Target: transcription elongation factor GreA

Target sequence: MATYITKEGLKKLEEELKELKTTKRQEIAARLRKAISFGDLSENFDYHNAKEEQEMLERKIIEIGEKIHTSEVVGKSTGNGAVQIGSNVELKDGTENITYTIVTALEADPISGKISVESPIGSALLLKKKGDKVKIETPNGSIDYLVVKIS

Starting minibinder: SMEVLIRLKKAESITESEINAYSRAIRLMESRGDKKEARRLRRERKKLDKELIEILNLILEEYSKM

Predicted starting complex, target first:
């Protein structure tokens, strides 16, 4: 299943991956070479410490690489009229209007109206357009909303 | 490639084991007061230390291709 990310978020992941693959690898390699020169690897705390850090580094490189690979870049909904991450969505259920901001799971704050794209409400709103009707299931039953405005 | 990296890491592990074996032998000779043999074993271990550094450099080179 795809994970959603902004262009800025993707750029930050790519920059972190580059730093780990270049600068961090070289730093740890230099520590390993120095530790080996002292001999007696079995009692060499610096060697074992640097080896552990190397293993952790390579796992993190794989993890970030997979995150980049499985992520889909999403934009704000100003050009195509569809609800996306970052959109403010105004809904109407007859007499009352409710506004939600669609965000990533990490940014979710229901009290402030920020709902996750992965939540039932957020997922039901994703890709909807102005004028669309959306059925949301609640513990008290289904509620029909009309998408009034997307910004 | 991943195949090359796997072979290099296997060589690394074997070389580490050889270095550790020399270290144990060195400690035994030192405990017996045989300084001449301890120095000889240290010279042999140092050759393996250089080999391990060379393997590390090859591993780093292989990582840079990924």
């Amino acid at each position: 299943m795809a994970t959603y990310i902004t262009k800025e978020g993707l750029k930050k992941l790519e920059e972190e991956l580059k730093e780990l693959k270049t600068t961090k690898r070289q730093e740890i390699a230099a520590r390993l070479r120095k530790a080996i020169s002292f001999g007696d690897l079995s009692e060499n705390f610096d060697y074992h410490n640097a080896k552990e850090e190397q293993e952790m580094l390579e796992r993190k490189i794989i993890e970030i690489g997979e995150k980049i690979h499985t992520s889909e870049v999403v934009g704000k909904s100003t050009g195509n009229g569809a609800v996306q991450i970052g959109s403010n969505v105004e809904l109407k259920d007859g007499t009352e209007n409710i506004t939600y901001t669609i965000v990533t799971a990490l940014e979710a704050d229901p009290i402030s109206g920020k709902i996750s794209v992965e939540s039932p409400i957020g997922s039901a709103l994703l890709l909807k357009k102005k004028g669309d009707k959306v059925k949301i299931e609640t513990p008290n039953g289904s509620i029909d909303y009309l998408v009034v405005k997307i910004s | 490639s991943m195949e090359v990296l796997i072979r290099l890491k296997k060589a690394e592990s074997i070389t580490e084991s050889e270095i550790n074996a020399y270290s144990r032998a060195i400690r035994l000779m030192e405990s017996r007061g045989d300084k001449k043999e301890a120095r000889r074993l240290r010279r042999e271990r140092k050759k393996l230390d250089k080999e391990l550094i060379e393997i590390l450099n090859l591993i780093l080179e292989e990582y840079s291709k990924m």

All structures and binding outcomes here are computed predictions, and none has been measured in an experiment.

## Mutant 1

The binder's R27, in helix 1, forms a salt bridge with target D40. What does R to K at position 27 do?

Prediction: The edit is harmless, with no clear gain. Lysine pairs with target D40 and E43, and binder K9 gains a salt bridge to target E55. Either positive side chain seems to suit this acidic loop. The starting design remains the parent, the design on which edits are made.

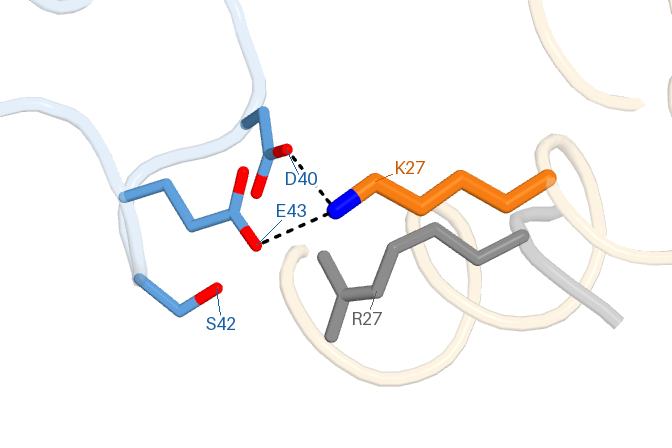
R to K at position 27 beside target D40, S42 and E43, with the old side chain gray, the new one orange and target residues blue. In every panel, a dashed line is a polar contact in that particular model; the text follows the consensus of the predictions, so the two can differ.

## Mutant 2

In helix 2, binder L60 rests against target A29. How does L to V at position 60 fare?

Prediction: The modelled interaction gets stronger. Valine lies against target R25 instead, so a shorter hydrophobic side chain may fit this target helix more comfortably. This mutant becomes the parent.

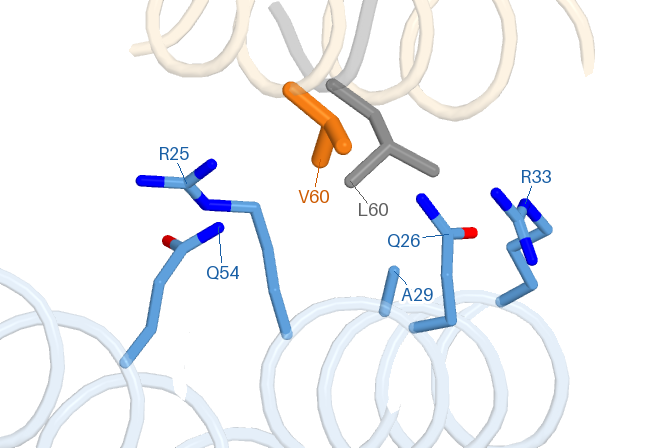
L to V at position 60, with target R25, Q26 and A29.

## Mutant 3

Binder E62, in helix 2, has no lasting contact with the target. Does E to V at position 62 matter?

Prediction: The edit is computed to be unfavorable and is dropped. Valine makes no lasting contact either, so the interface offers no explanation. Its lower preference for helices may play a part.

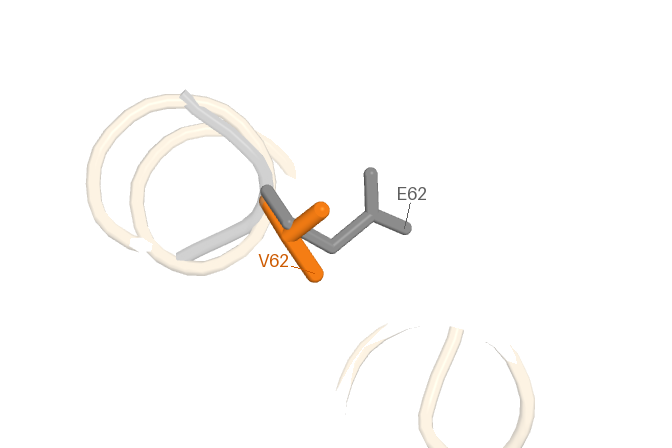
E to V at position 62, with no target residue near enough to show.

## Mutant 4

In helix 1, binder E16 touches target L41 and hydrogen-bonds to target Y47, while binder N20 hydrogen-bonds to the backbone of target S42. In helix 2, binder R45 grazes target G39 and D40. What follows from E to Y at position 16, N to Q at position 20 and R to A at position 45?

Prediction: Modelled binding is greatly reduced, and the parent stays. Tyrosine touches only target Y47, with no hydrogen bond, glutamine misses the backbone bond, and alanine has no stable contact. Binder S23 also leaves target D40. A looser hold on the loop probably outweighs new contacts by binder E12 and L56, though no single edit can be blamed.

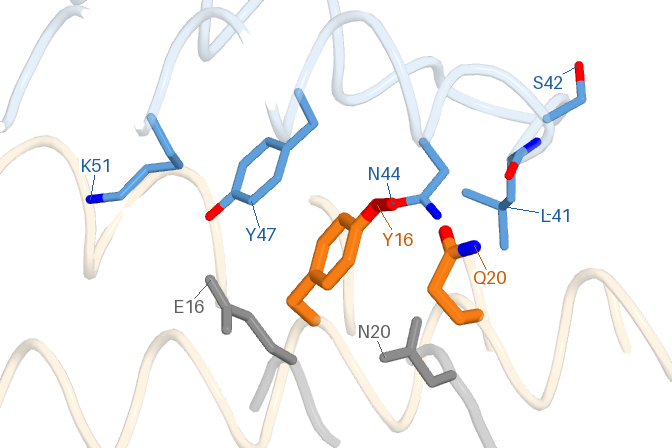
E to Y at position 16 and N to Q at position 20, with target L41, S42 and Y47.

## Mutant 5

Binder S23, in helix 1, sits against target D40. What about S to V at position 23?

Prediction: The modelled interaction gets weaker, so serine stays. Valine still touches target D40, but a small polar side chain is probably a better neighbor for that charged group.

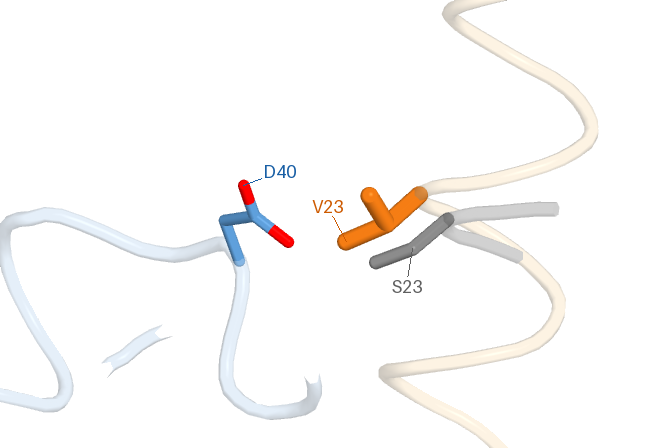
S to V at position 23, with target D40.

## Mutant 6

Binder R45 only brushes target G39 and D40. What is the effect of R to Y at position 45?

Prediction: The edit is predicted to be very harmful and is discarded. Tyrosine lies against target G39 and hydrogen-bonds to the backbone of target D40, but binder S23 loses touch with that aspartate. The ring may shift how the loop sits against the binder.

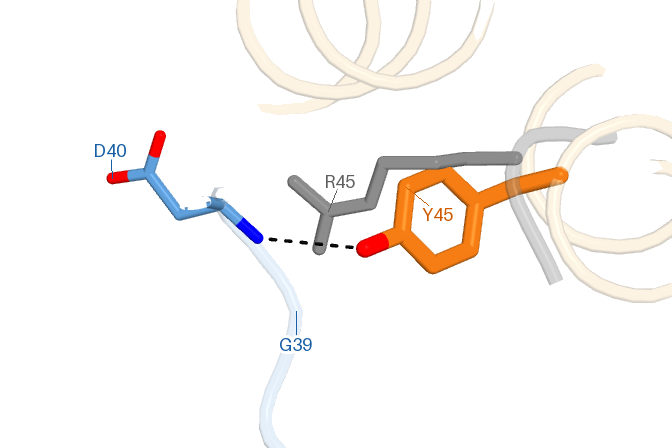
R to Y at position 45, with target G39 and D40.

## Mutant 7

Binder E16 contacts target L41 and Y47, hydrogen-bonding to the latter. What happens when E to R at position 16 reverses its charge?

Prediction: Computed binding is reduced, and glutamate is retained. Arginine still touches target Y47 but loses the hydrogen bond and the contact with target L41. Binder E12 bonds to the tyrosine instead, apparently without making up the loss.

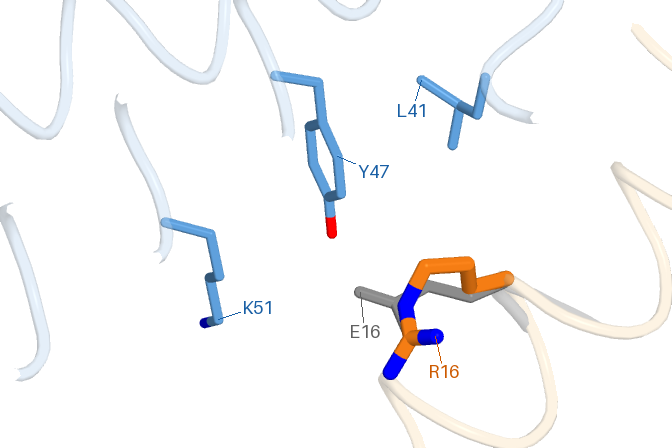
E to R at position 16, with target L41, Y47 and K51.

## Mutant 8

Binder S23 touches target D40, binder R45 skims the same loop, and binder L56, in helix 2, meets target L32 and R33. How do S to G at position 23, R to Q at position 45 and L to F at position 56 fare together?

Prediction: The modelled interaction gets much weaker, and none is kept. Glycine and glutamine scarcely reach target D40, phenylalanine spans target L32, I36 and Y47, and binder E16 gains a salt bridge to target K51. Glycine may loosen the helix or the ring may crowd the interface, but the effects cannot be separated.

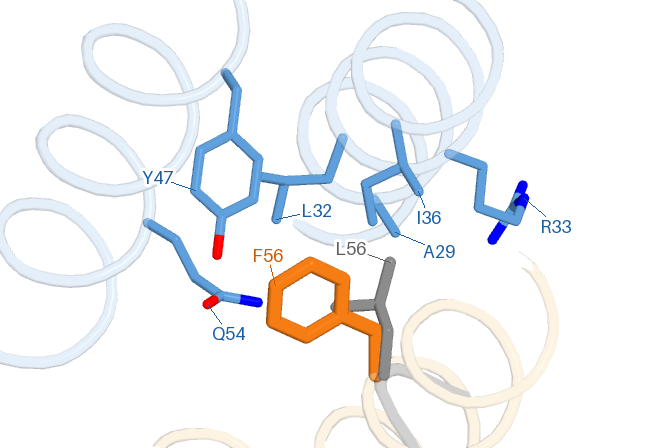
L to F at position 56, with target L32, I36 and Y47.

## Mutant 9

Near the end of helix 2, binder Y63 leans on target E58. What does Y to R at position 63 bring?

Prediction: Modelled binding is essentially unchanged, and the parent stays. Arginine forms a salt bridge with target E58 but also presses against the positive target R25. Binder R45 gains contact with target D40, while binder E16 and V60 lose target L41 and R25, respectively. Gains and losses may cancel.

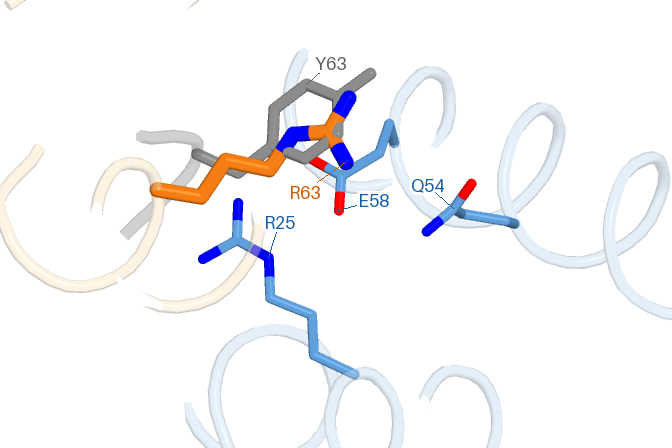
Y to R at position 63, with target R25, Q54 and E58.

## Mutant 10

Binder E16 meets target L41 and Y47. In helix 2, binder I53 meets target R33 and I36, and binder L56 meets target L32 and R33. What comes of E to L at position 16, I to L at position 53 and L to M at position 56?

Prediction: The set is computed to be strongly unfavorable and is dropped. Both leucines keep the old neighbors, but position 16 can no longer hydrogen-bond to target Y47. Methionine reaches target L32, I36, Y47 and K51. Binder E12 and Y63 gain contacts while binder S23 and V60 lose theirs, suggesting a shifted fit that cannot be traced to one edit.

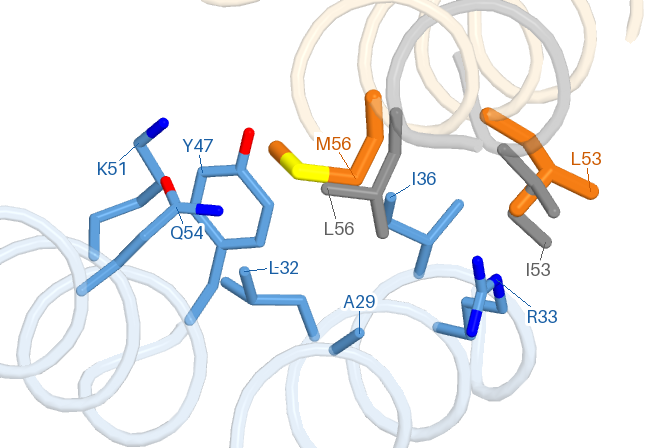
L to M at position 56 and I to L at position 53, with target L32, R33, I36 and Y47.

## Mutant 11

Along helix 2, binder R45 grazes target G39 and D40, binder D49 touches target I36, and binder N57 hydrogen-bonds to target R33. What about R to L at position 45, D to F at position 49 and N to R at position 57?

Prediction: Computed binding is sharply reduced, and the parent stays. The binder cannot be placed reliably on the target, so there are no trustworthy new contacts to explain the result.

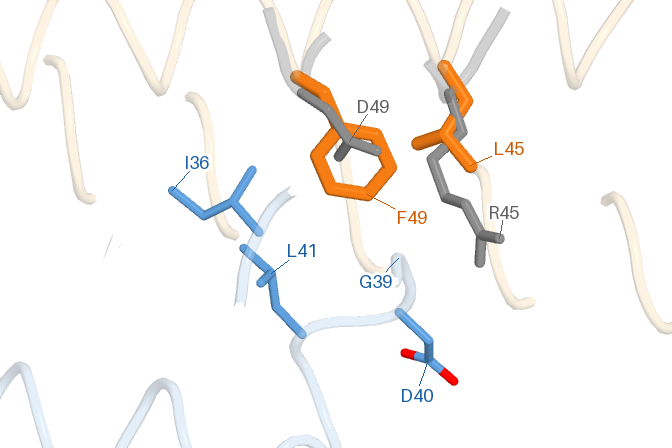
D to F at position 49 and R to L at position 45, with target I36, G39 and D40.

## Mutant 12

Binder S64, late in helix 2, hardly reaches target R25. Does S to N at position 64 make a difference?

Prediction: The edit is predicted to be harmless but is not adopted. Asparagine hydrogen-bonds to target R25, perhaps gaining little because water competes for such bonds at the interface edge.

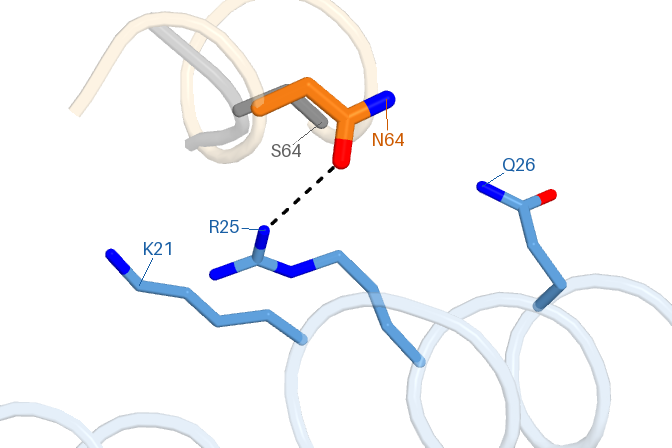
S to N at position 64, with target K21, R25 and Q26.

## Mutant 13

In helix 2, binder L56 touches target L32 and R33, binder L58 has no regular target partner, and binder Y63 touches target E58. What follows from L to V at position 56, L to A at position 58 and Y to R at position 63?

Prediction: Modelled binding is improved, and all three edits enter the parent. Valine rests on target A29 and L32, and alanine stays out of contact. Arginine pairs with target E58 and lies against target R25, which binder V60 no longer touches. Since the arginine was neutral alone, one or both smaller side chains probably contribute, possibly in concert with it.

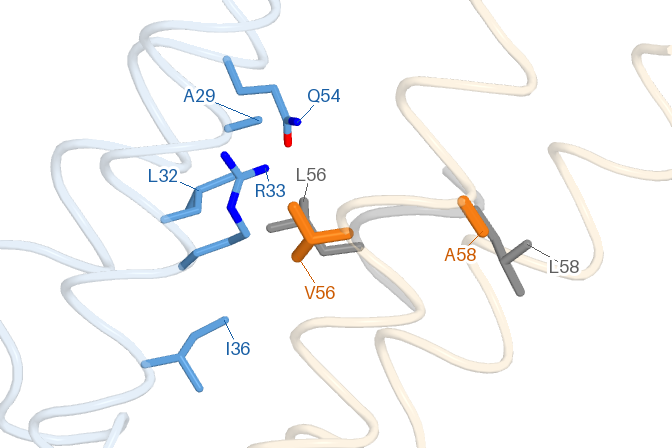
L to V at position 56 and L to A at position 58, with target A29, L32 and R33.

## Mutant 14

Binder I53 lies against target R33 and I36. What does I to L at position 53 do on its own?

Prediction: The modelled interaction gets far weaker, so isoleucine stays. Leucine keeps target R33 but loses target I36, as does binder D49. Binder E16 and V56 also lose contacts, while binder S23, R27 and R45 gain some on the target loop. Isoleucine's branching near the backbone may help seat helix 2.

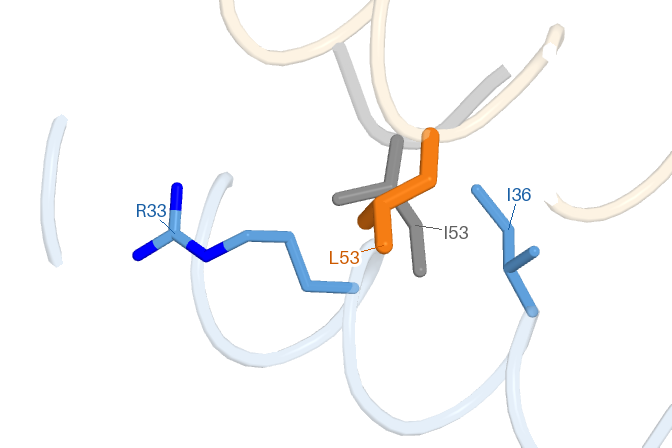
I to L at position 53, with target R33 and I36.

## Mutant 15

Binder N20 bonds to the backbone of target S42, binder R27 pairs with target D40, and binder V56 touches target A29 and L32. How do N to D at position 20, R to K at position 27 and V to L at position 56 fare?

Prediction: The combination is computed to be unfavorable and is set aside. Aspartate loses the backbone bond, lysine pairs with target D40 and E43, and leucine returns to target L32 and R33. Lysine was harmless in an earlier parent, so the lost bond, an acid near the acidic loop or the larger leucine are likelier causes.

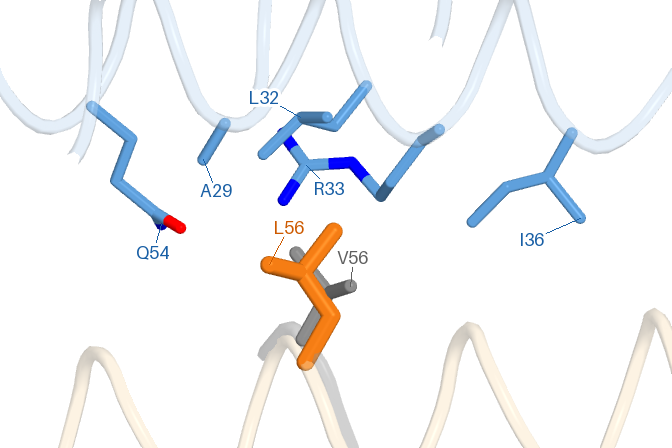
V to L at position 56, with target A29, L32 and R33.

## Mutant 16

Binder S64 still only brushes target R25. What does S to N at position 64 do in the current parent?

Prediction: Computed binding is again about the same, and serine stays. The hydrogen bond to target R25 reappears and seems to add little.

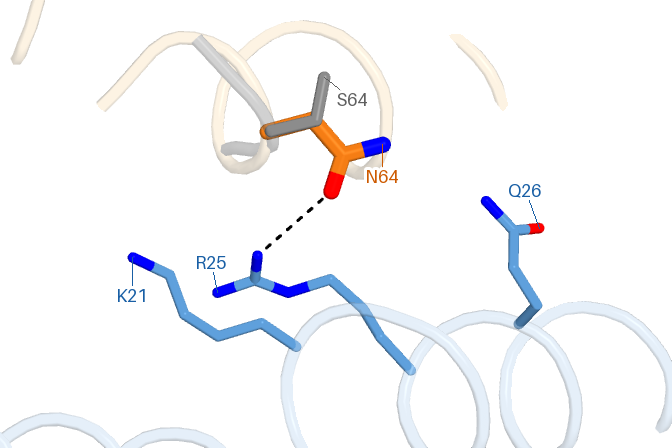
S to N at position 64, beside target K21, R25 and Q26.

## What does this target want from a binder?

The best design is mutant 13, with predicted binding greatly improved over the start. It carries L to V at positions 56 and 60, L to A at position 58 and Y to R at position 63.

Final sequence: SMEVLIRLKKAESITESEINAYSRAIRLMESRGDKKEARRLRRERKKLDKELIEIVNAIVEERSKM

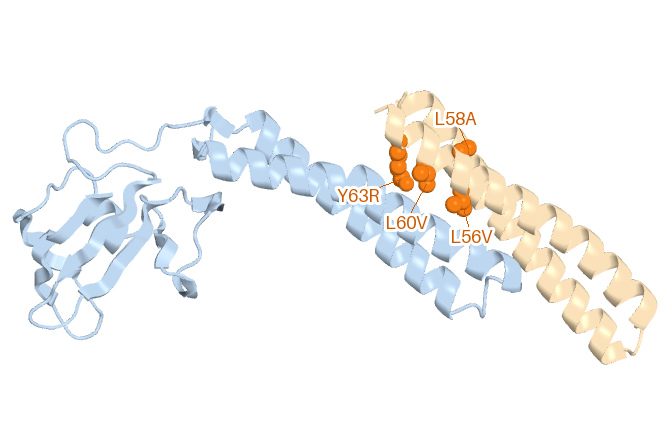
The final complex, with the target pale blue, the binder pale orange and side chains that differ from the start as orange spheres.

On binder helix 1, the predictions favor mostly polar partners: E12 for target K51, E16 for target L41 and Y47, N20 for the backbone of target S42, and a positive residue at 27 for target D40. Binder I19 adds hydrophobic contact with target L41, and serine is preferred to valine at 23.

On binder helix 2, they favor a compact hydrophobic face. Binder D49, L52 and especially I53 meet target I36, and binder N57 hydrogen-bonds to target R33. Valine suits position 60 and probably 56, which changes only alongside other edits. Tyrosine or arginine at 63 can partner target E58.

The predictions argue against leucine at binder position 53, arginine at 16 and, less certainly, bulky side chains at 56. They also favor keeping binder R45 and E62 despite their scant contact, since every mutant that replaces either fares worse. An extra hydrogen bond or salt bridge does not by itself ensure stronger predicted binding.